Side-chain variants of a nanobody designed against a GST N-terminal domain-containing protein

The target is a GST N-terminal domain-containing protein, and the sequence used here may represent a single domain of it. The site is mostly helical, combining a loop and helix near the N terminus with a helical stretch near the C terminus. The binder is a 124-residue nanobody (VHH). All structures and binding outcomes described here come from computational prediction, and none has been measured.

Target sequence: MALTFYHVEWCPECLIVRDKLEELGVPYESVIVPDLRPLRKKVFEVSGQYYVPVLKDGDKVLSETRDILSYLETTYGSKAARS

Starting nanobody: EVQLLESGGGEVQPGGSLRLSCAASGFTLSDYVTSWYRQAPGKQREWVSTISSKGTTYYAESVKGRFTISRDNAKNTLYLQMSSLRAEDTAVYYCATLGYLFYPDGNYEILYYWGQGTLVTVKP

In silico complex, binder last:
């Protein structure tokens, strides 16, 4: 599974998703994007909008924090640390 | 019920210091991401500082080296230690927390909570 997480380090919603990923022990590629929303070309290319957080898992792209958290919990919740 | 109550604002001379407090009730601060924001008259609200649930701290460039965010878990209280204050730091300071609810069907709800604000005035 190849997770890519687009985020801004200080962003509270990004922080709770990042904390969840680390709590579950899920490996992911971190893509830190600019603070200024219109400069987030990578986020727009992946999701069609400029807000973070955005989680990509293969062809699946999630751009709502509640959806990201629900996805992580249901997909990785009991088996988070796979090697 | 979640409540955030700021205190510690007041008037201070340039170069002075103040310590803001944000007393939380209805939740445990260390489980959540908490932030300070400020709003000067006629301006949009501006992010100041964030502390993560794990204790990692972040600062806006304009306050780095002058402000320190911290929390006291025993008192369930968030702090902002402000030093080397400047006229441009004059604002109403708000604490805010990002909460969430987990439902049995696997869904989450994201909740924002804000305090009432405390005024900091740095005299010209």
């Amino acid at each position: 599974m190849a997770l890519t997480f687009y985020h801004v380090e200080w962003c509270p919603e990004c922080l709770i998703v990042r904390d969840k990923l680390e709590e579950l022990g899920v490996p992911y590629e971190s893509v830190i994007v600019p603070d200024l929303r219109p400069l987030r070309k990578k986020v727009f290319e992946v999701s069609g909008q400029y807000y973070v957080p955005v989680l990509k898992d293969g062809d699946k792209v999630l751009s709502e924090t509640r959806d990201i958290l629900s996805y992580l919990e249901t997909t990785y919740g009991s088996k988070a640390a796979r090697s | 019920e979640v409540q955030l109550l700021e205190s510690g604002g007041g008037e201070v001379q340039p170069g002075g210091s103040l310590r803001l407090s944000c007393a939380a009730s209805g939740f445990t601060l260390s489980d959540y991401v908490t932030s300070w924001y400020r709003q000067a008259p006629g301006k949009q609200r501006e992010w100041v500082s964030t502390i993560s649930s794990k204790g990692t701290t972040y600062y806006a460039e304009s306050v780095k080296g002058r402000f320190t965010i911290s929390r006291d878990n025993a008192k369930n209280t968030l702090y902002l230690q402000m030093s080397s204050l400047r006229a441009e730091d004059t604002a109403v300071y708000y604490c805010a927390t990002l909460g969430y609810l987990f439902y049995p069907d696997g869904n989450y709800e994201i909740l924002y909570y804000w305090g009432q604000g405390t005024l900091v005035t740095v005299k010209p």

Residues are numbered sequentially along each chain, without an antibody numbering scheme. In the starting model, CDR1, CDR2 and framework Trp47 meet the target between Glu9 and Glu22, while CDR3 reaches from target Pro12, Glu13 and Ile16 across to the helix bearing Thr65 to Glu73. Each design is made from, and compared with, the best one so far, called the reference. The starting nanobody is the initial reference.

The CDR1 mutation p.Ser35Gly is predicted to be harmless, ranking about level with the reference, and is not carried forward. Serine only grazes target Pro12 and glycine makes no lasting contact, so the hydroxyl group appears to contribute little.

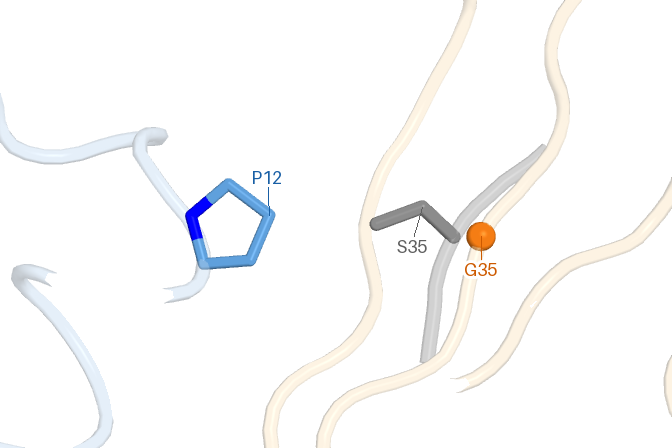
The p.Ser35Gly mutation beside target Pro12, with the old side chain in gray, the new in orange and target residues in blue. Throughout, dashed lines are the polar contacts of just the one model drawn; the text goes by what most predictions agree on, which may be fewer bonds.

In CDR3, p.Leu101Glu leaves predicted binding essentially unchanged, and the reference stays. Neither leucine nor glutamate engages the target consistently, which probably explains why a charge can replace a hydrophobic group here.

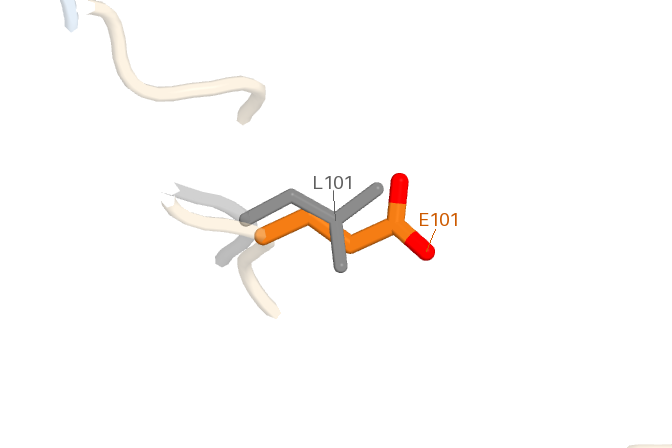
The p.Leu101Glu mutation, with no target residue near enough to be drawn.

The design carrying p.Ile110Tyr, also in CDR3, ranks worse. Isoleucine rests against target Thr65 and Arg66, whereas the tyrosine variant cannot be placed on the target with confidence. The ring may be too large for the space beside this helix, but there are no reliable contacts to confirm it.

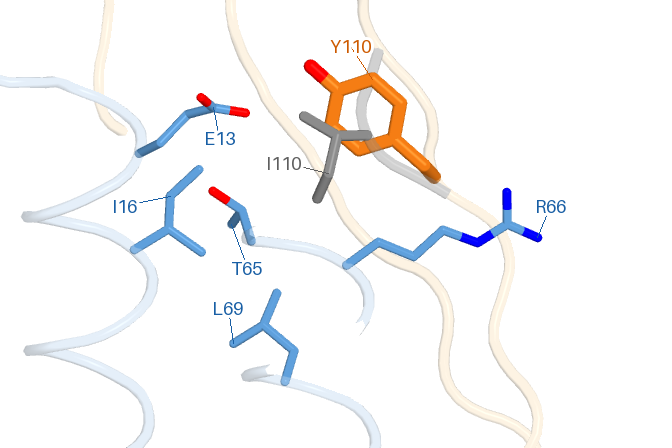
The p.Ile110Tyr mutation with target Glu13, Ile16, Thr65, Arg66 and Leu69.

In CDR2, p.Tyr58Leu gives a predicted loss. Tyrosine lies against the target loop residues Glu9 and Trp10, and with leucine the binding orientation becomes uncertain. A flat aromatic ring plausibly fits alongside tryptophan better than a shorter, branched side chain does.

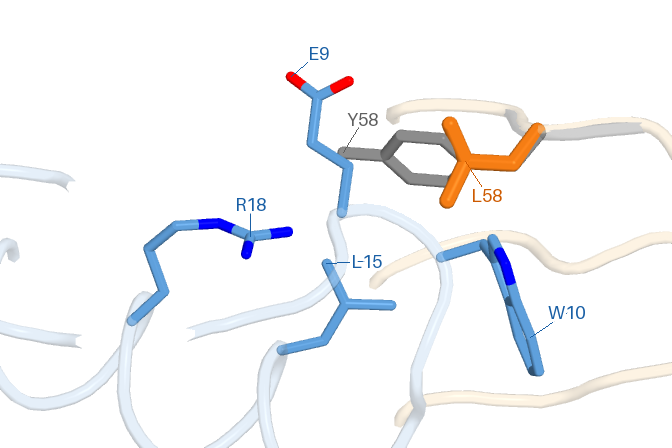
The p.Tyr58Leu variant overlaid on the reference pose, with target Glu9, Trp10, Leu15 and Arg18.

With p.Val33Phe in CDR1, predicted binding is far weaker. Valine sits on a hydrophobic patch formed by target Pro12 and Leu15, and the phenylalanine variant yields no dependable arrangement of the complex. Both side chains are nonpolar, so excess bulk is the likely difficulty.

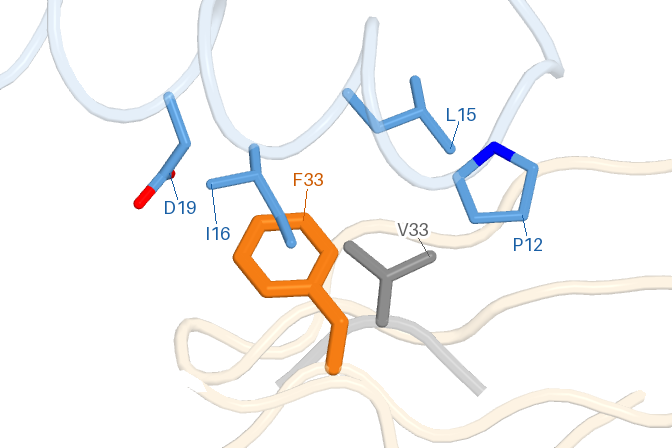
The p.Val33Phe mutation with target Pro12, Leu15, Ile16 and Asp19.

The CDR3 pair p.Phe102Leu/p.Ile110Leu ranks better and becomes the reference. Binder Leu102 keeps the contact that phenylalanine makes with target Glu73. At position 110, leucine retains target Thr65 but trades Arg66 for Glu13, thereby touching both helical parts of the site. The backbone of binder Pro104 also gains a hydrogen bond to target Lys79. Moving the branch point of residue 110 outward may improve its fit, although this comparison cannot assign the gain to either mutation.

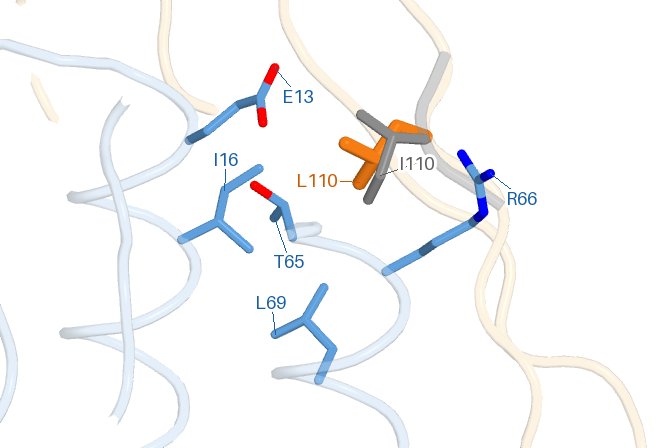
The p.Ile110Leu mutation with target Glu13, Ile16, Thr65, Arg66 and Leu69.

On this background, p.Tyr100Ala in CDR3 produces a predicted gain and is carried forward. Tyrosine presses against target Ile16, while alanine only brushes Ile16 and Leu69. Hydrogen bonds also disappear elsewhere: those from the backbones of binder Pro104 and Gly106 to target Lys79 and Ser70, respectively, and that from binder Tyr108 to target Glu73. These losses do not explain the improvement. One possibility is that removing the ring lets CDR3 settle with less crowding.

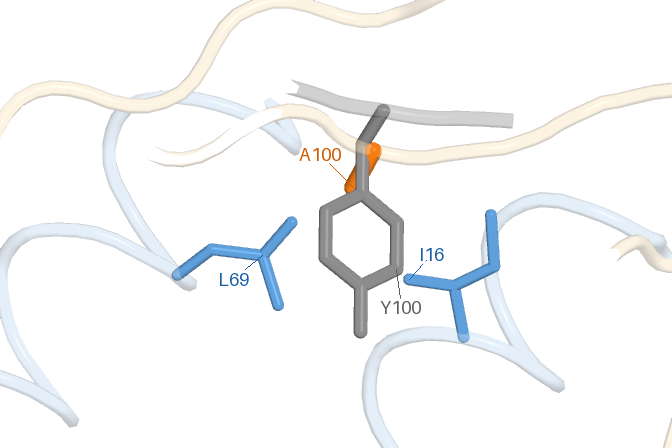
The p.Tyr100Ala mutation with target Ile16 and Leu69.

Predicted binding is stronger with p.Ser53Arg in CDR2, and this design becomes the reference. Serine forms a hydrogen bond with target Asp19, whereas arginine lies along that residue and makes a salt bridge with it. Binder Thr50 also acquires a hydrogen bond to the backbone of target Trp10. A positive side chain seems well matched to this acidic part of the helix, where neighboring binder Lys54 already pairs with target Glu22.

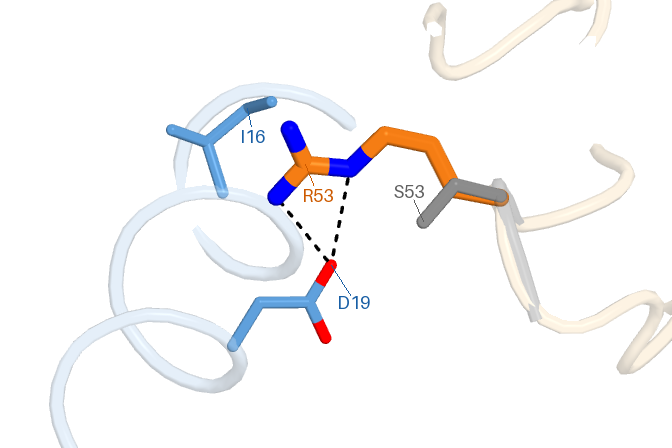
The p.Ser53Arg mutation with target Ile16 and Asp19.

The combination p.Ser35Gly/p.Leu110Val, spanning CDR1 and CDR3, ranks far worse. Glycine gives up the marginal contact with target Pro12, and valine touches target Thr65 and Arg66 instead of Glu13 and Thr65. Binder Val33 loses a contact with target Ile16, and binder Thr50 loses its hydrogen bond to target Trp10. The earlier neutrality of p.Ser35Gly casts suspicion on valine, but that result comes from a different background.

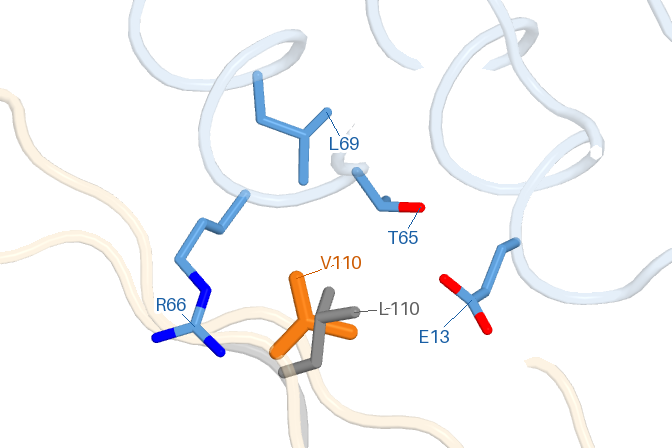
The p.Leu110Val mutation of the paired design, with target Glu13, Thr65, Arg66 and Leu69.

Alone, p.Leu110Val causes a large predicted loss. The shift from target Glu13 to Arg66 recurs, as do the losses at binder Val33 and Thr50, so valine is sufficient to do the damage. Its contacts resemble those of the original isoleucine, which also branches at the beta carbon. Together with the tyrosine result, this suggests that position 110 needs the reach and shape of leucine without the bulk of a ring.

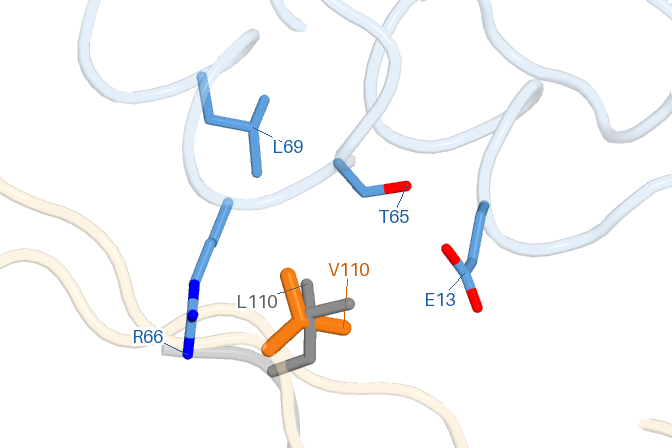
The single p.Leu110Val mutation with target Glu13, Thr65, Arg66 and Leu69.

The CDR2 mutation p.Arg53His is predicted to be harmful. Histidine still touches target Asp19, but a hydrogen bond replaces the salt bridge, and the bond from binder Thr50 to target Trp10 is lost. Histidine is mostly uncharged at neutral pH. Since both it and serine rank below arginine despite bonding to Asp19, a full charge on a long side chain is probably what helps.

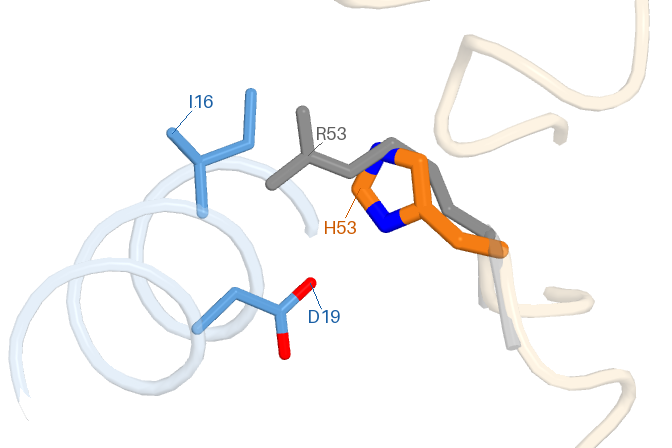
The p.Arg53His mutation with target Ile16 and Asp19.

Introducing p.Tyr108Arg into CDR3 makes predicted binding far weaker. In the reference, tyrosine nestles among target Lys20, Arg66, Leu69 and Glu73, with a hydrogen bond to Lys20 and a backbone hydrogen bond to target Ser70. Arginine keeps the Leu69 contact and forms a salt bridge with Glu73, but brings its positive charge close to Lys20. Binder Leu102 also parts from target Glu73. The new ion pair apparently cannot offset the repulsion and lost packing.

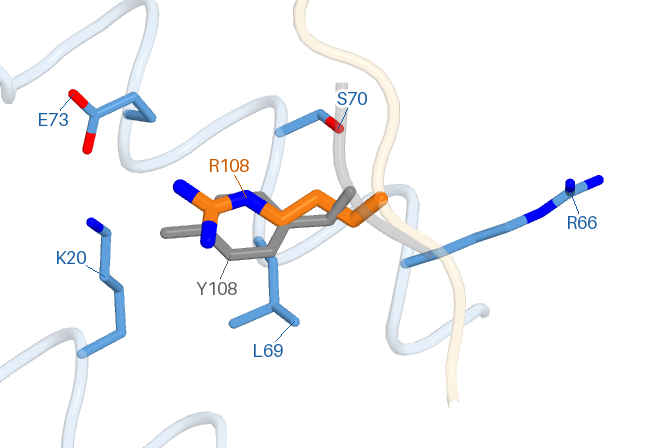
The p.Tyr108Arg mutation with target Lys20, Arg66, Leu69, Ser70 and Glu73.

The design with p.Tyr58Lys in CDR2 ranks far worse. The reference tyrosine covers target Glu9, Trp10 and Leu15. Lysine stays against Trp10 and gains a salt bridge to Glu9, but no longer meets Leu15. As the leucine variant also suggests, the broad ring surface seems to matter here, and a flexible charged chain is a poor substitute.

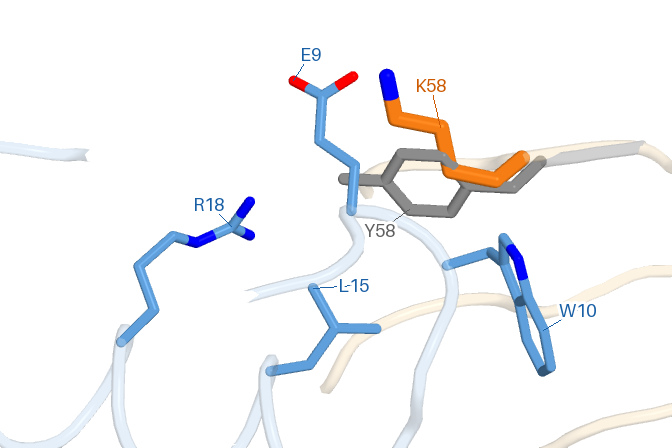
The p.Tyr58Lys mutation with target Glu9, Trp10, Leu15 and Arg18.

In CDR3, p.Tyr108Lys gives a large predicted loss. Of the packing made by tyrosine, only that with target Leu69 survives, and the backbone hydrogen bond moves from target Ser70 to Arg66. Like arginine, lysine places a positive charge near target Lys20, supporting the inference that repulsion compounds the loss of the ring.

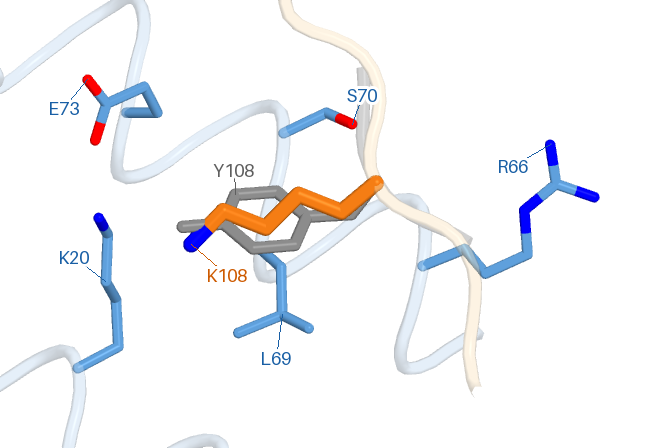
The p.Tyr108Lys mutation with target Lys20, Arg66, Leu69, Ser70 and Glu73.

The CDR2 pair p.Lys54Thr/p.Tyr58Asn is predicted to be very harmful. Threonine loses the salt bridge to target Glu22 and finds no stable replacement. Asparagine keeps the contact with target Trp10 but relinquishes Glu9 and Leu15. The outcome agrees with the other replacements of binder Tyr58, although the share due to each mutation is unknown.

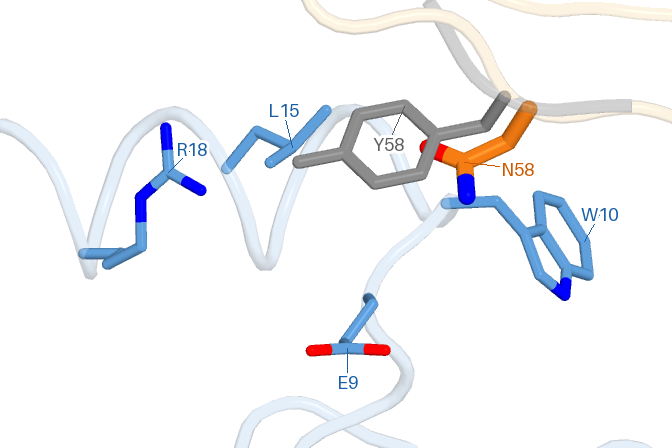
The p.Tyr58Asn mutation with target Glu9, Trp10, Leu15 and Arg18.

With p.Ser35Arg in CDR1, the design ranks far worse. Arginine makes fuller contact with target Pro12 than serine does, but CDR3 loses interactions. Binder Leu110 and Tyr112 no longer rest against target Glu13, and a salt bridge between binder Glu109 and target Arg66 breaks. Given that glycine alone is tolerated in the starting nanobody, the long charged chain probably crowds the interface and displaces its neighbors.

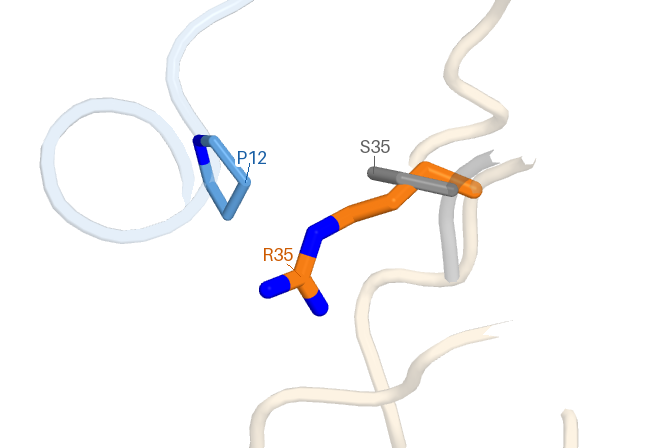
The p.Ser35Arg mutation with target Pro12.

The CDR3 mutation p.Tyr108Thr weakens predicted binding. Threonine preserves the contact with target Leu69 and the backbone hydrogen bond to Ser70, and adds a side-chain bond to that serine. It does not reach target Lys20, Arg66 or Glu73. Binder Thr50, Glu109 and Leu110 also lose their respective interactions with target Trp10, Arg66 and Glu13. The loss is smaller than with arginine or lysine, perhaps because threonine holds on to Ser70 and avoids charge repulsion.

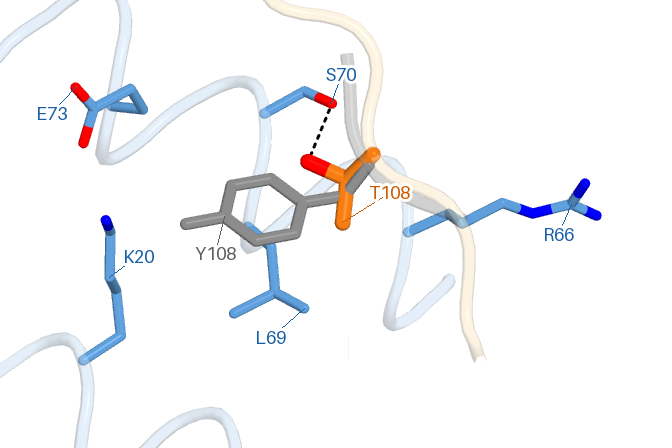
The p.Tyr108Thr mutation with target Lys20, Arg66, Leu69, Ser70 and Glu73.

The best design overall is p.Ser53Arg/p.Tyr100Ala/p.Phe102Leu/p.Ile110Leu. It ranks far better than the starting nanobody, and its interface is predicted with confidence.

Final nanobody: EVQLLESGGGEVQPGGSLRLSCAASGFTLSDYVTSWYRQAPGKQREWVSTISRKGTTYYAESVKGRFTISRDNAKNTLYLQMSSLRAEDTAVYYCATLGALLYPDGNYELLYYWGQGTLVTVKP

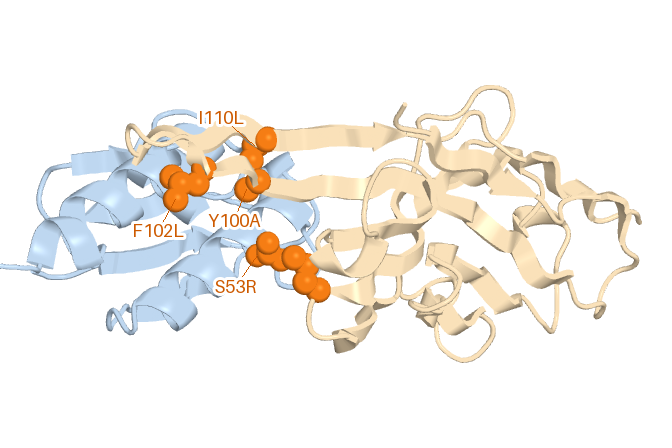
The final complex, with the target in pale blue, the binder in pale orange and side chains that differ from the start as orange spheres.

Against this target, the predictions favor aromatic anchors around a closely fitted center. Binder Tyr58 covers target Glu9, Trp10 and Leu15, while binder Tyr108 spans target Lys20 and the helix from Arg66 to Glu73. Tyrosine outranks every alternative tried at either position. Between them, the preferred residues are a compact valine at 33 against target Pro12, Leu15 and Ile16, leucine at 110 between target Glu13 and Thr65, and small side chains at 35 and 100. Binder Trp47, Thr50, Ser52, Leu98 and Tyr112 also contribute to the modelled interface, but their preferences are untested, and the effect of Leu102 is not isolated.

Charge is favored where it complements the target without sacrificing packing, most clearly with binder Arg53 opposite target Asp19. Binder Lys54 and Glu109 form similar pairs with target Glu22 and Arg66, though neither is varied alone. The predictions argue against bulky residues at binder positions 33, 35 and 110, against shortening Leu110 to valine, against positive charge near target Lys20, and against trading either tyrosine anchor for a salt bridge.